The surface this nanobody covers on the ribonuclease P protein component of Eubacteriales spans helices, strands and loops, and is rich in arginine and lysine. Every structure and binding outcome here is predicted rather than measured.

Target: MAKTFSLKKANRLRKNRDFQIVYHRGRSQGSPLMALIARKSRYGYRVGFTCGKKVGNSVTRNRARRLMKENFRLMQGRIVGNWDMVFVGRAPIRDADFKAVGQSMEKLLLKAGIFK

Starting nanobody: QVQLQESGGGSVQPGGSLTLSCAASGYIDSIDWMGWFRQAPGKENEGVAAIRIRSGSTTYADSVKGRFTISRDNAKDTVYLRMNSLKPEDTAIYYCASNDEDYPPLWYAFYWGQGTQVTVSS

Predicted complex (target, then binder):
């Protein structure tokens, strides 16, 4: 059951240009563990994950990105509408577990109007 | 937590001037930059101007360069946006915004004010 949803390549922001558009045109919501920047799109949803430099070294940042990606993968069925989204891990995420990251992500998606 | 409060919005004729202010409170020692975004009806959010709190260096959108000036007070908890030569296309809700991460100004913000309306009508 937990493996019934994949995060397909078509639902990933991959190019730096696509991230830049979201950064400059999107609206942001912040929390202690992460921020969400979101922009309306024409074609379903795409998501990207990044970290601020204060999160730590590359190993620490990669772990944080994986936690955000895995949580989003399990929640993606709840998305309403068409969105380009970027999650930015903040320094406290380095000490967060899978559950804490998921709770923060869910609250941000609700605040942004992306979840019902 | 950082709280931001705007003031100074209103209505002016084209060519007029307004000054917006934004006061920060809470845990303000961590703020990297403060600035302004705006959103006109039916348009996407756009960055207007920002100032890095420690260095005082400024960033402006091309559409406002030469007309708008951002500055800060000596206590570094209040920023001002002096808007000169206002045009109807400057009509928008102006939001004070700030970020406590080391990212380029006007990319995105973690903290937002409630917004203040600026209307430039002929």
């Amino acid at each position: 059951m937990a493996k019934t949803f994949s995060l397909k390549k078509a639902n990933r922001l991959r190019k730096n240009r696509d991230f830049q558009i979201v950064y400059h045109r999107g609206r942001s919501q912040g929390s202690p563990l992460m921020a969400l920047i979101a922009r309306k799109s024409r074609y379903g949803y795409r998501v990207g994950f990044t970290c601020g430099k204060k999160v730590g070294n590359s190993v620490t940042r990669n772990r944080a990105r994986r936690l955000m990606k895995e949580n989003f993968r399990l929640m993606q069925g709840r998305i309403v509408g068409n969105w380009d989204m970027v999650f930015v891990g903040r320094a406290p995420i380095r000490d967060a577990d899978f559950k804490a990251v998921g709770q923060s992500m869910e609250k941000l998606l609700l605040k942004a109007g992306i979840f019902k | 937590q950082v709280q931001l409060q705007e003031s100074g919005g209103g209505s002016v004729q084209p060519g007029g001037s307004l000054t917006l202010s934004c006061a920060a409170s809470g845990y303000i020692d961590s703020i990297d930059w403060m600035g302004w975004f705006r959103q006109a009806p039916g348009k996407e959010n756009e960055g207007v101007a920002a100032i890095r709190i420690r260095s005082g260096s400024t960033t402006y959108a091309d559409s406002v360069k030469g007309r708008f000036t951002i500055s800060r007070d000596n206590a570094k908890d209040t920023v001002y946006l002096r808007m000169n030569s206002l045009k109807p296309e400057d009509t928008a809700i102006y939001y004070c915004a700030s970020n406590d991460e080391d990212y380029p100004p006007l990319w995105y913000a973690f903290y937002w004010g409630q917004g203040t309306q600026v209307t430039v009508s002929s």

Numbering runs sequentially along each chain. Substitutions are always the binder's, in CDR3 unless noted, and each variant is built on the incumbent, the best design so far.

## Variant 1

Problem: Binder D100 and D102 form salt bridges with target R90 and K53, respectively; A109's backbone hydrogen-bonds to target S28. Would D100K+D102Q+A109Q mature affinity?

Solution: No, predicted affinity erodes sharply, and no reliable pose emerges. Losing acids beside a basic surface is a plausible cause.

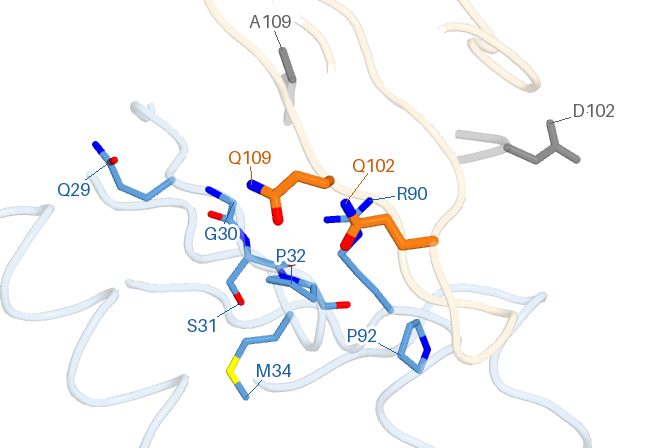
D102Q and A109Q, overlaid on the earlier pose near target S31 and R90, with old side chains gray, new ones orange and target residues blue. These views use one predicted model apiece and draw its polar contacts as dashes; the discussion ignores those that don't recur across predictions.

## Variant 2

Problem: Binder F110 rests against target A35 and R90. True or false: F110Y binds less tightly than the incumbent.

Solution: False; it is predicted to bind more tightly and becomes the incumbent. Y110 lies against target G30, S31 and R90, and its hydroxyl probably helps by hydrogen-bonding to the S31 backbone.

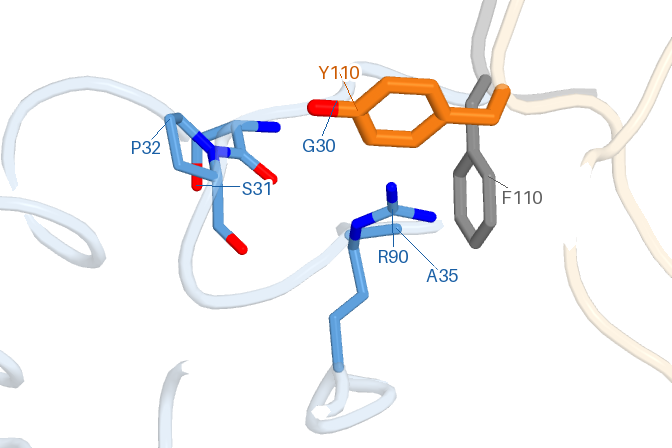
F110Y beside target G30, S31, A35 and R90.

## Variant 3

Problem: Binder E101 forms a salt bridge with target R90. Does E101D leave binding intact?

Solution: Yes, predicted binding improves, and D101 is carried forward. The bridge persists, while binder D102 and Y103 gain hydrogen bonds to the target's K53 backbone and T50, respectively. The shorter acid may seat the loop better.

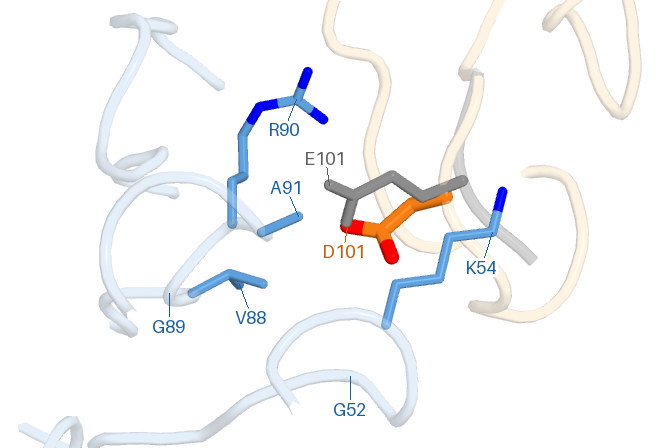
E101D near target K54 and R90.

## Variant 4

Problem: Binder Y110 touches target G30, S31 and R90 and hydrogen-bonds to the S31 backbone. Is the reversion Y110F worse than the incumbent?

Solution: Yes, it is predicted to be far worse. The ring keeps its neighbours but loses the hydrogen bond, pointing to the hydroxyl's value.

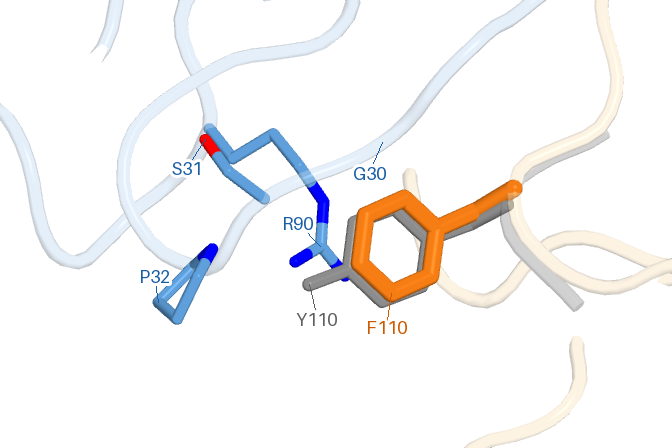
Y110F beside target G30, S31 and R90.

## Variant 5

Problem: Binder D102 contacts target G52 and K53, A109 bonds to target S28, and Y110 to target S31. What verdict would you give D102Y+A109Q+Y110W?

Solution: Unfavourable; predicted binding drops steeply, with no dependable pose. Larger side chains may crowd the interface, though none is tested alone.

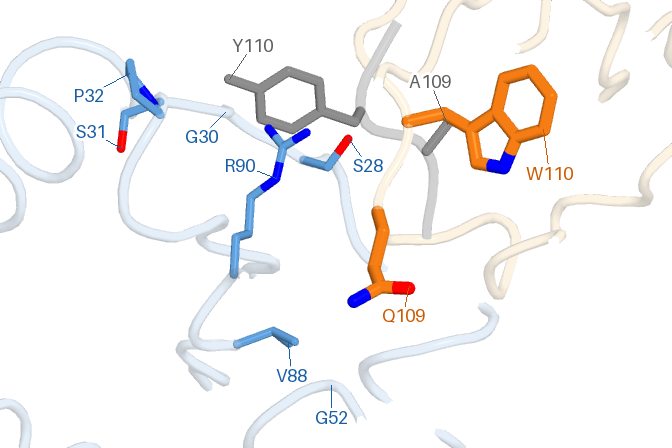
A109Q and Y110W near target S28, S31 and R90.

## Variant 6

Problem: Binder Y103 lies against target T50, C51, G52 and V88, hydrogen-bonding to T50 and the G52 backbone. Would Y103I mature affinity?

Solution: No, modelled affinity falls sharply, and the binder cannot be placed reliably. Isoleucine cannot supply tyrosine's side-chain hydrogen bonds, which this version of the loop may need.

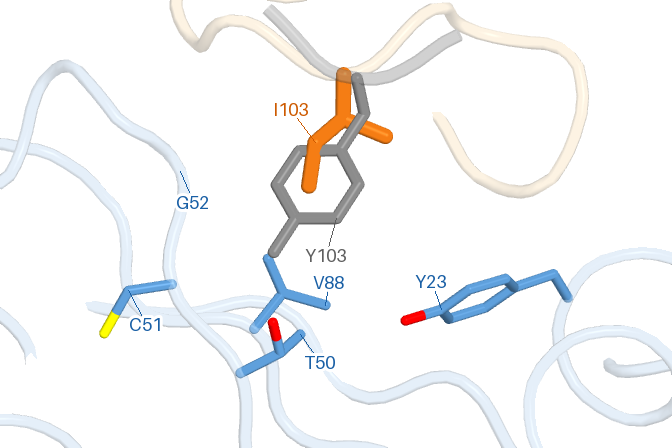
Y103I near target T50, G52 and V88.

## Variant 7

Problem: Binder Y103 occupies that same patch, while P104 and P105 make no lasting target contact. True or false: Y103I+P104E+P105H binds less tightly than the incumbent.

Solution: False; it is predicted to bind far more tightly and becomes the incumbent. I103 only grazes the patch, but E104 forms a salt bridge with target K53, and H105 hydrogen-bonds to target Q20 and leans on Y23. Binder S30, in CDR1, gains a hydrogen bond to target K54. Since Y103I alone fares badly, replacing the prolines probably compensates, adding contacts and perhaps freeing the backbone.

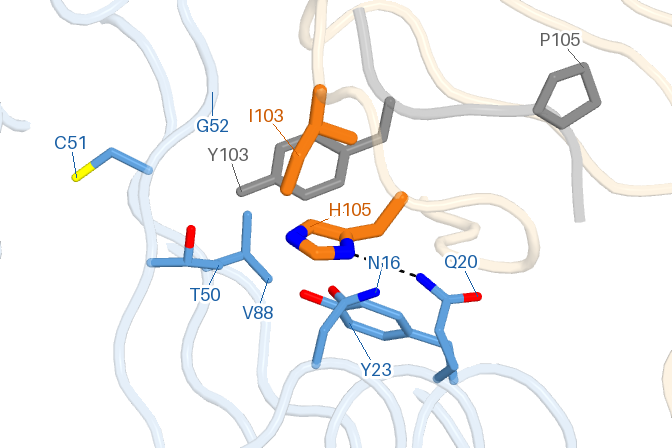
Y103I and P105H near target Q20, Y23, T50 and V88.

## Variant 8

Problem: Binder D101 pairs with target R90 and shares a backbone hydrogen bond with target K53. Does D101L leave binding intact?

Solution: No, predicted binding is badly impaired. L101 merely brushes target K54, and neighbouring contacts with both target lysines disappear. The acid likely anchors this stretch of loop.

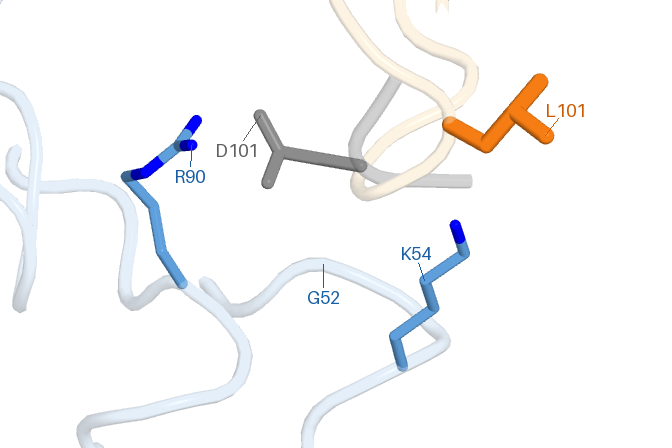
D101L near target K54 and R90.

## Variant 9

Problem: Binder L106 skims target Q20 and Y23, W107 rests on target Y23 and H24, and Y110 bonds to target S31. Is L106P+W107S+Y110F worse than the incumbent?

Solution: Yes, far worse by prediction. P106 contacts target Q20, but S107 hardly reaches target Y23 and F110 loses the hydrogen bond. The missing indole and hydroxyl may both matter.

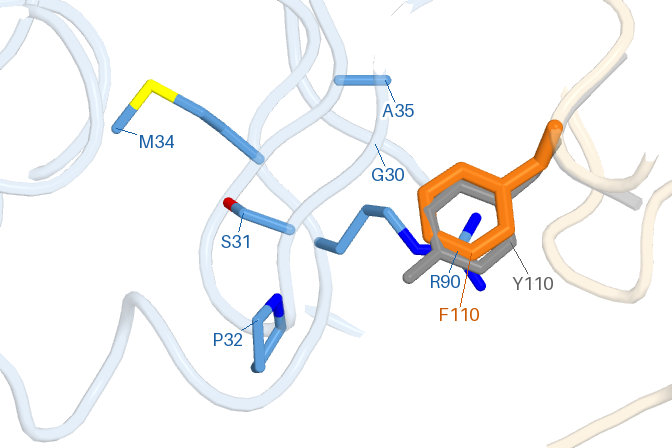
Y110F beside target G30, S31, A35 and R90.

## Variant 10

Problem: Binder D100 engages target R90 and K54, I103 grazes the patch around target V88, and E104 pairs with target K53. What verdict would you give D100E+I103V+E104F?

Solution: Unfavourable; computed binding goes far down. E100 keeps only the bridge to target R90, V103 loses contact, and F104 just brushes target K53. The lost charge at 104 is one suspect.

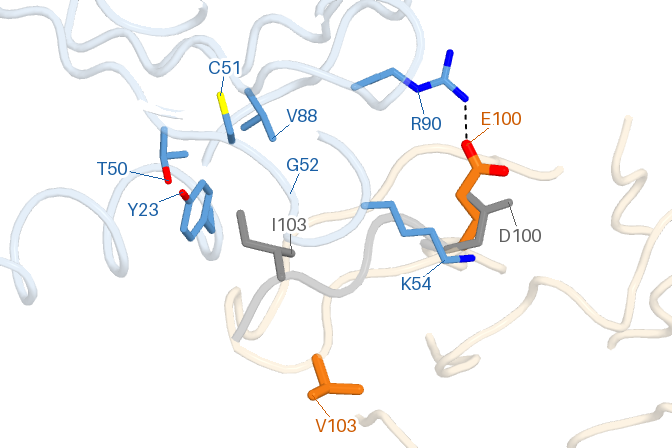
D100E and I103V near target K54, V88 and R90.

## Variant 11

Problem: Binder Y108 covers target Y23, I37 and V88; Y110 covers target G30, A35 and R90, which binder Y111 also skims. Would Y108I+Y110S+Y111D mature affinity?

Solution: No, predicted affinity erodes severely. I108 no longer reaches target V88, and S110 and D111 make no lasting contact. Smaller side chains probably leave the target's strands underfilled.

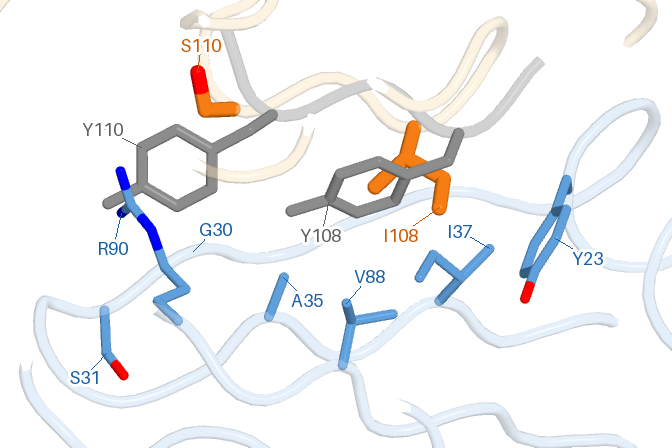
Y108I and Y110S near target Y23, A35, I37 and V88.

## Variant 12

Problem: Binder D100 engages target R90 and K54, D102 lies along target K53 and K54, and L106 skims target Q20 and Y23. True or false: D100L+D102E+L106Y binds less tightly than the incumbent.

Solution: True, far less tightly by prediction. Without a trustworthy pose, contacts cannot explain why.

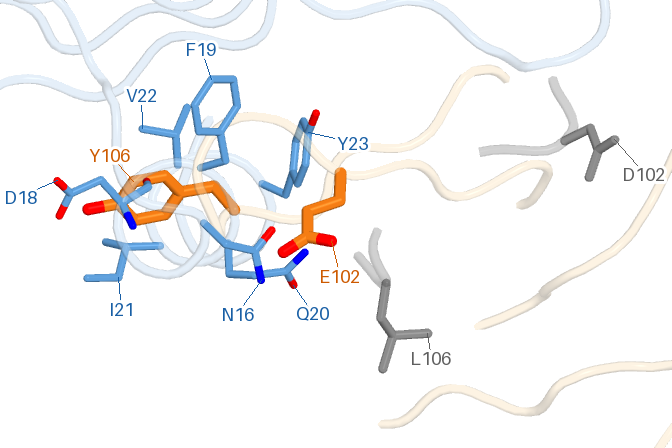
D102E and L106Y, overlaid on the earlier pose near target Q20 and Y23.

## Variant 13

Problem: Binder D100 and D102 hold the target's K53, K54 and R90 cluster, while Y108 covers target Y23, I37 and V88. Does D100E+D102W+Y108I leave binding intact?

Solution: No, modelled binding suffers greatly, and the pose changes. E100 now meets target R27 and Q29, W102 grazes target R90, and I108 loses target V88. The altered loop may no longer fit its original site.

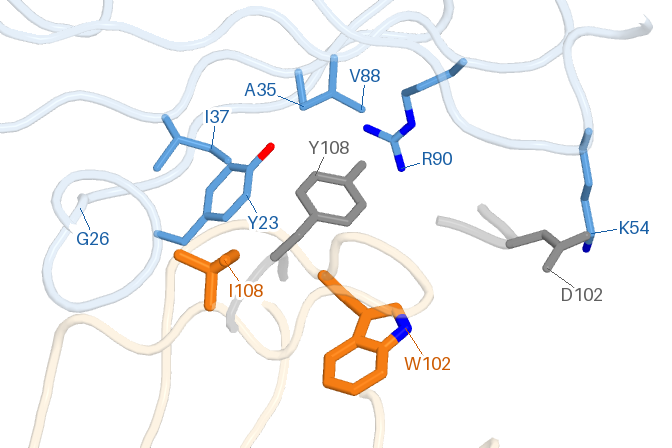
D102W and Y108I near target Y23, I37, K54 and R90.

## Variant 14

Problem: Binder W107 rests on target Y23 and H24. Is W107Y worse than the incumbent?

Solution: Yes, it is predicted to be much worse and finds no convincing pose. Tryptophan's broader ring may be needed against this helix.

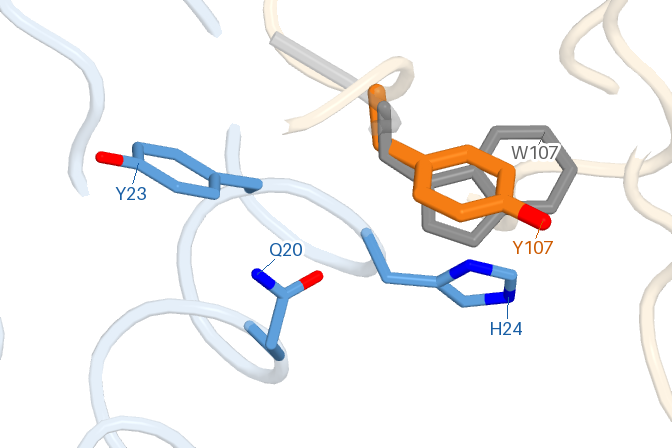
W107Y beside target Q20, Y23 and H24.

## Variant 15

Problem: Binder D100 pairs with target R90, D102 hugs target K53 and K54, and Y110 bonds to target S31. What verdict would you give D100N+D102N+Y110D?

Solution: Unfavourable; expected binding falls steeply. N100 keeps its backbone bond to target K54 but loses the salt bridge, N102 scarcely meets target K53, and D110 makes no lasting contact. Lost charge and lost ring cannot be separated here.

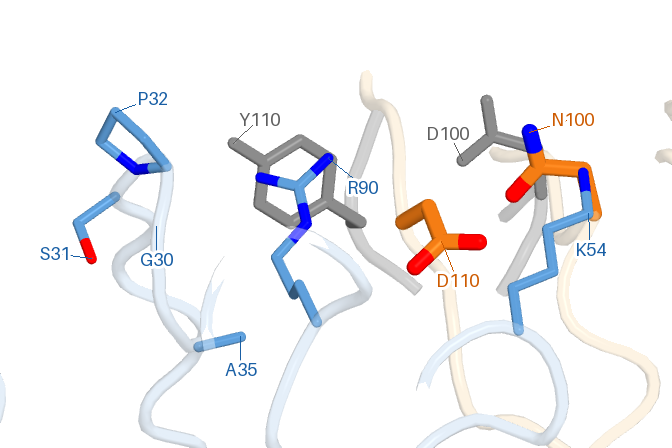
D100N and Y110D near target S31, K54 and R90.

## Variant 16

Problem: Binder I28, in CDR1, makes no lasting target contact, L106 skims target Q20 and Y23, and Y110 bonds to target S31. Would I28T+L106G+Y110F mature affinity?

Solution: No, predicted affinity drops sharply. T28 stays off the target, G106 grazes target Q20, and F110 again lacks the hydrogen bond, a likely contributor given variant 4.

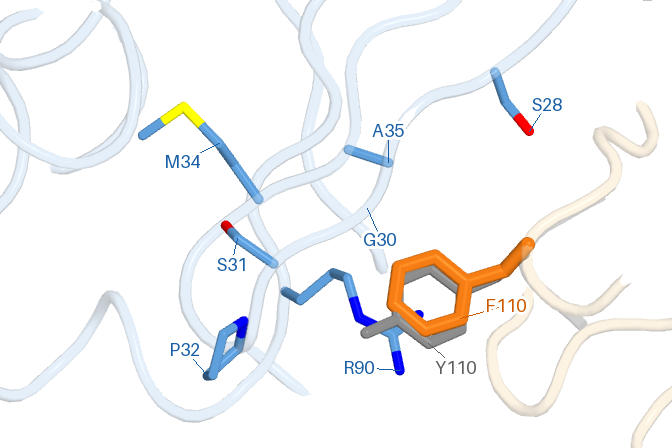
Y110F beside target G30, S31, A35 and R90.

## Variant 17

Problem: Binder E104 forms a salt bridge with target K53. True or false: E104Q binds less tightly than the incumbent.

Solution: True; predicted binding is far weaker. Q104 only brushes target Q20, and binder D100 also loses its bridge to target R90. Glutamine nearly matches glutamate in shape, so charge is probably what counts.

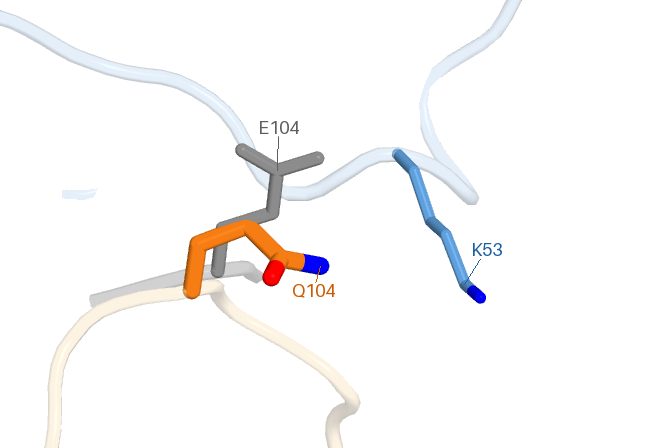
E104Q with target K53.

## What the target wants

The best design is variant 7, predicted with a confident interface to bind far better than the start. It carries E101D+Y103I+P104E+P105H+F110Y.

Final nanobody: QVQLQESGGGSVQPGGSLTLSCAASGYIDSIDWMGWFRQAPGKENEGVAAIRIRSGSTTYADSVKGRFTISRDNAKDTVYLRMNSLKPEDTAIYYCASNDDDIEHLWYAYYWGQGTQVTVSS

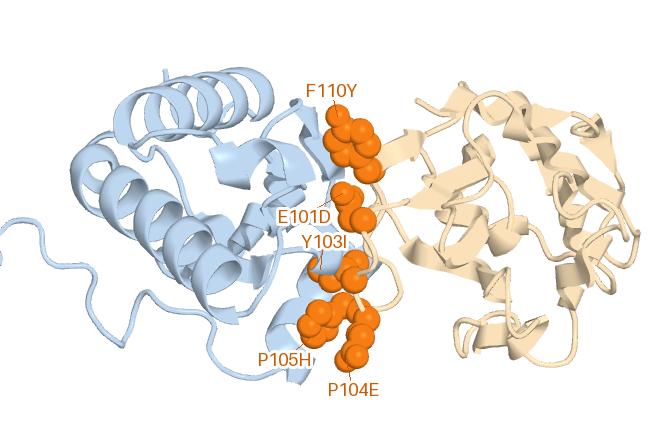
The final complex, with target pale blue, binder pale orange and side chains that differ from the start as orange spheres.

The predictions favour an acidic CDR3 against target K53, K54 and R90. Single substitutions support aspartate at binder 101 and glutamate at 104; D100 and D102 also look worth keeping, though they change only in combinations. Framework E44 and E46 add salt bridges to target R39 and R25.

They also favour aromatics: W107 against target Y23 and H24, Y110 with its hydroxyl at the target's S31 backbone, and, less certainly, Y108 over target I37 and V88. Isoleucine at binder 103 is favoured only in the company of E104 and H105, the latter reaching target Q20.

The predictions argue against neutralising the loop's acids, shrinking W107, or trusting a similar shape when it sacrifices a charge or a hydrogen bond.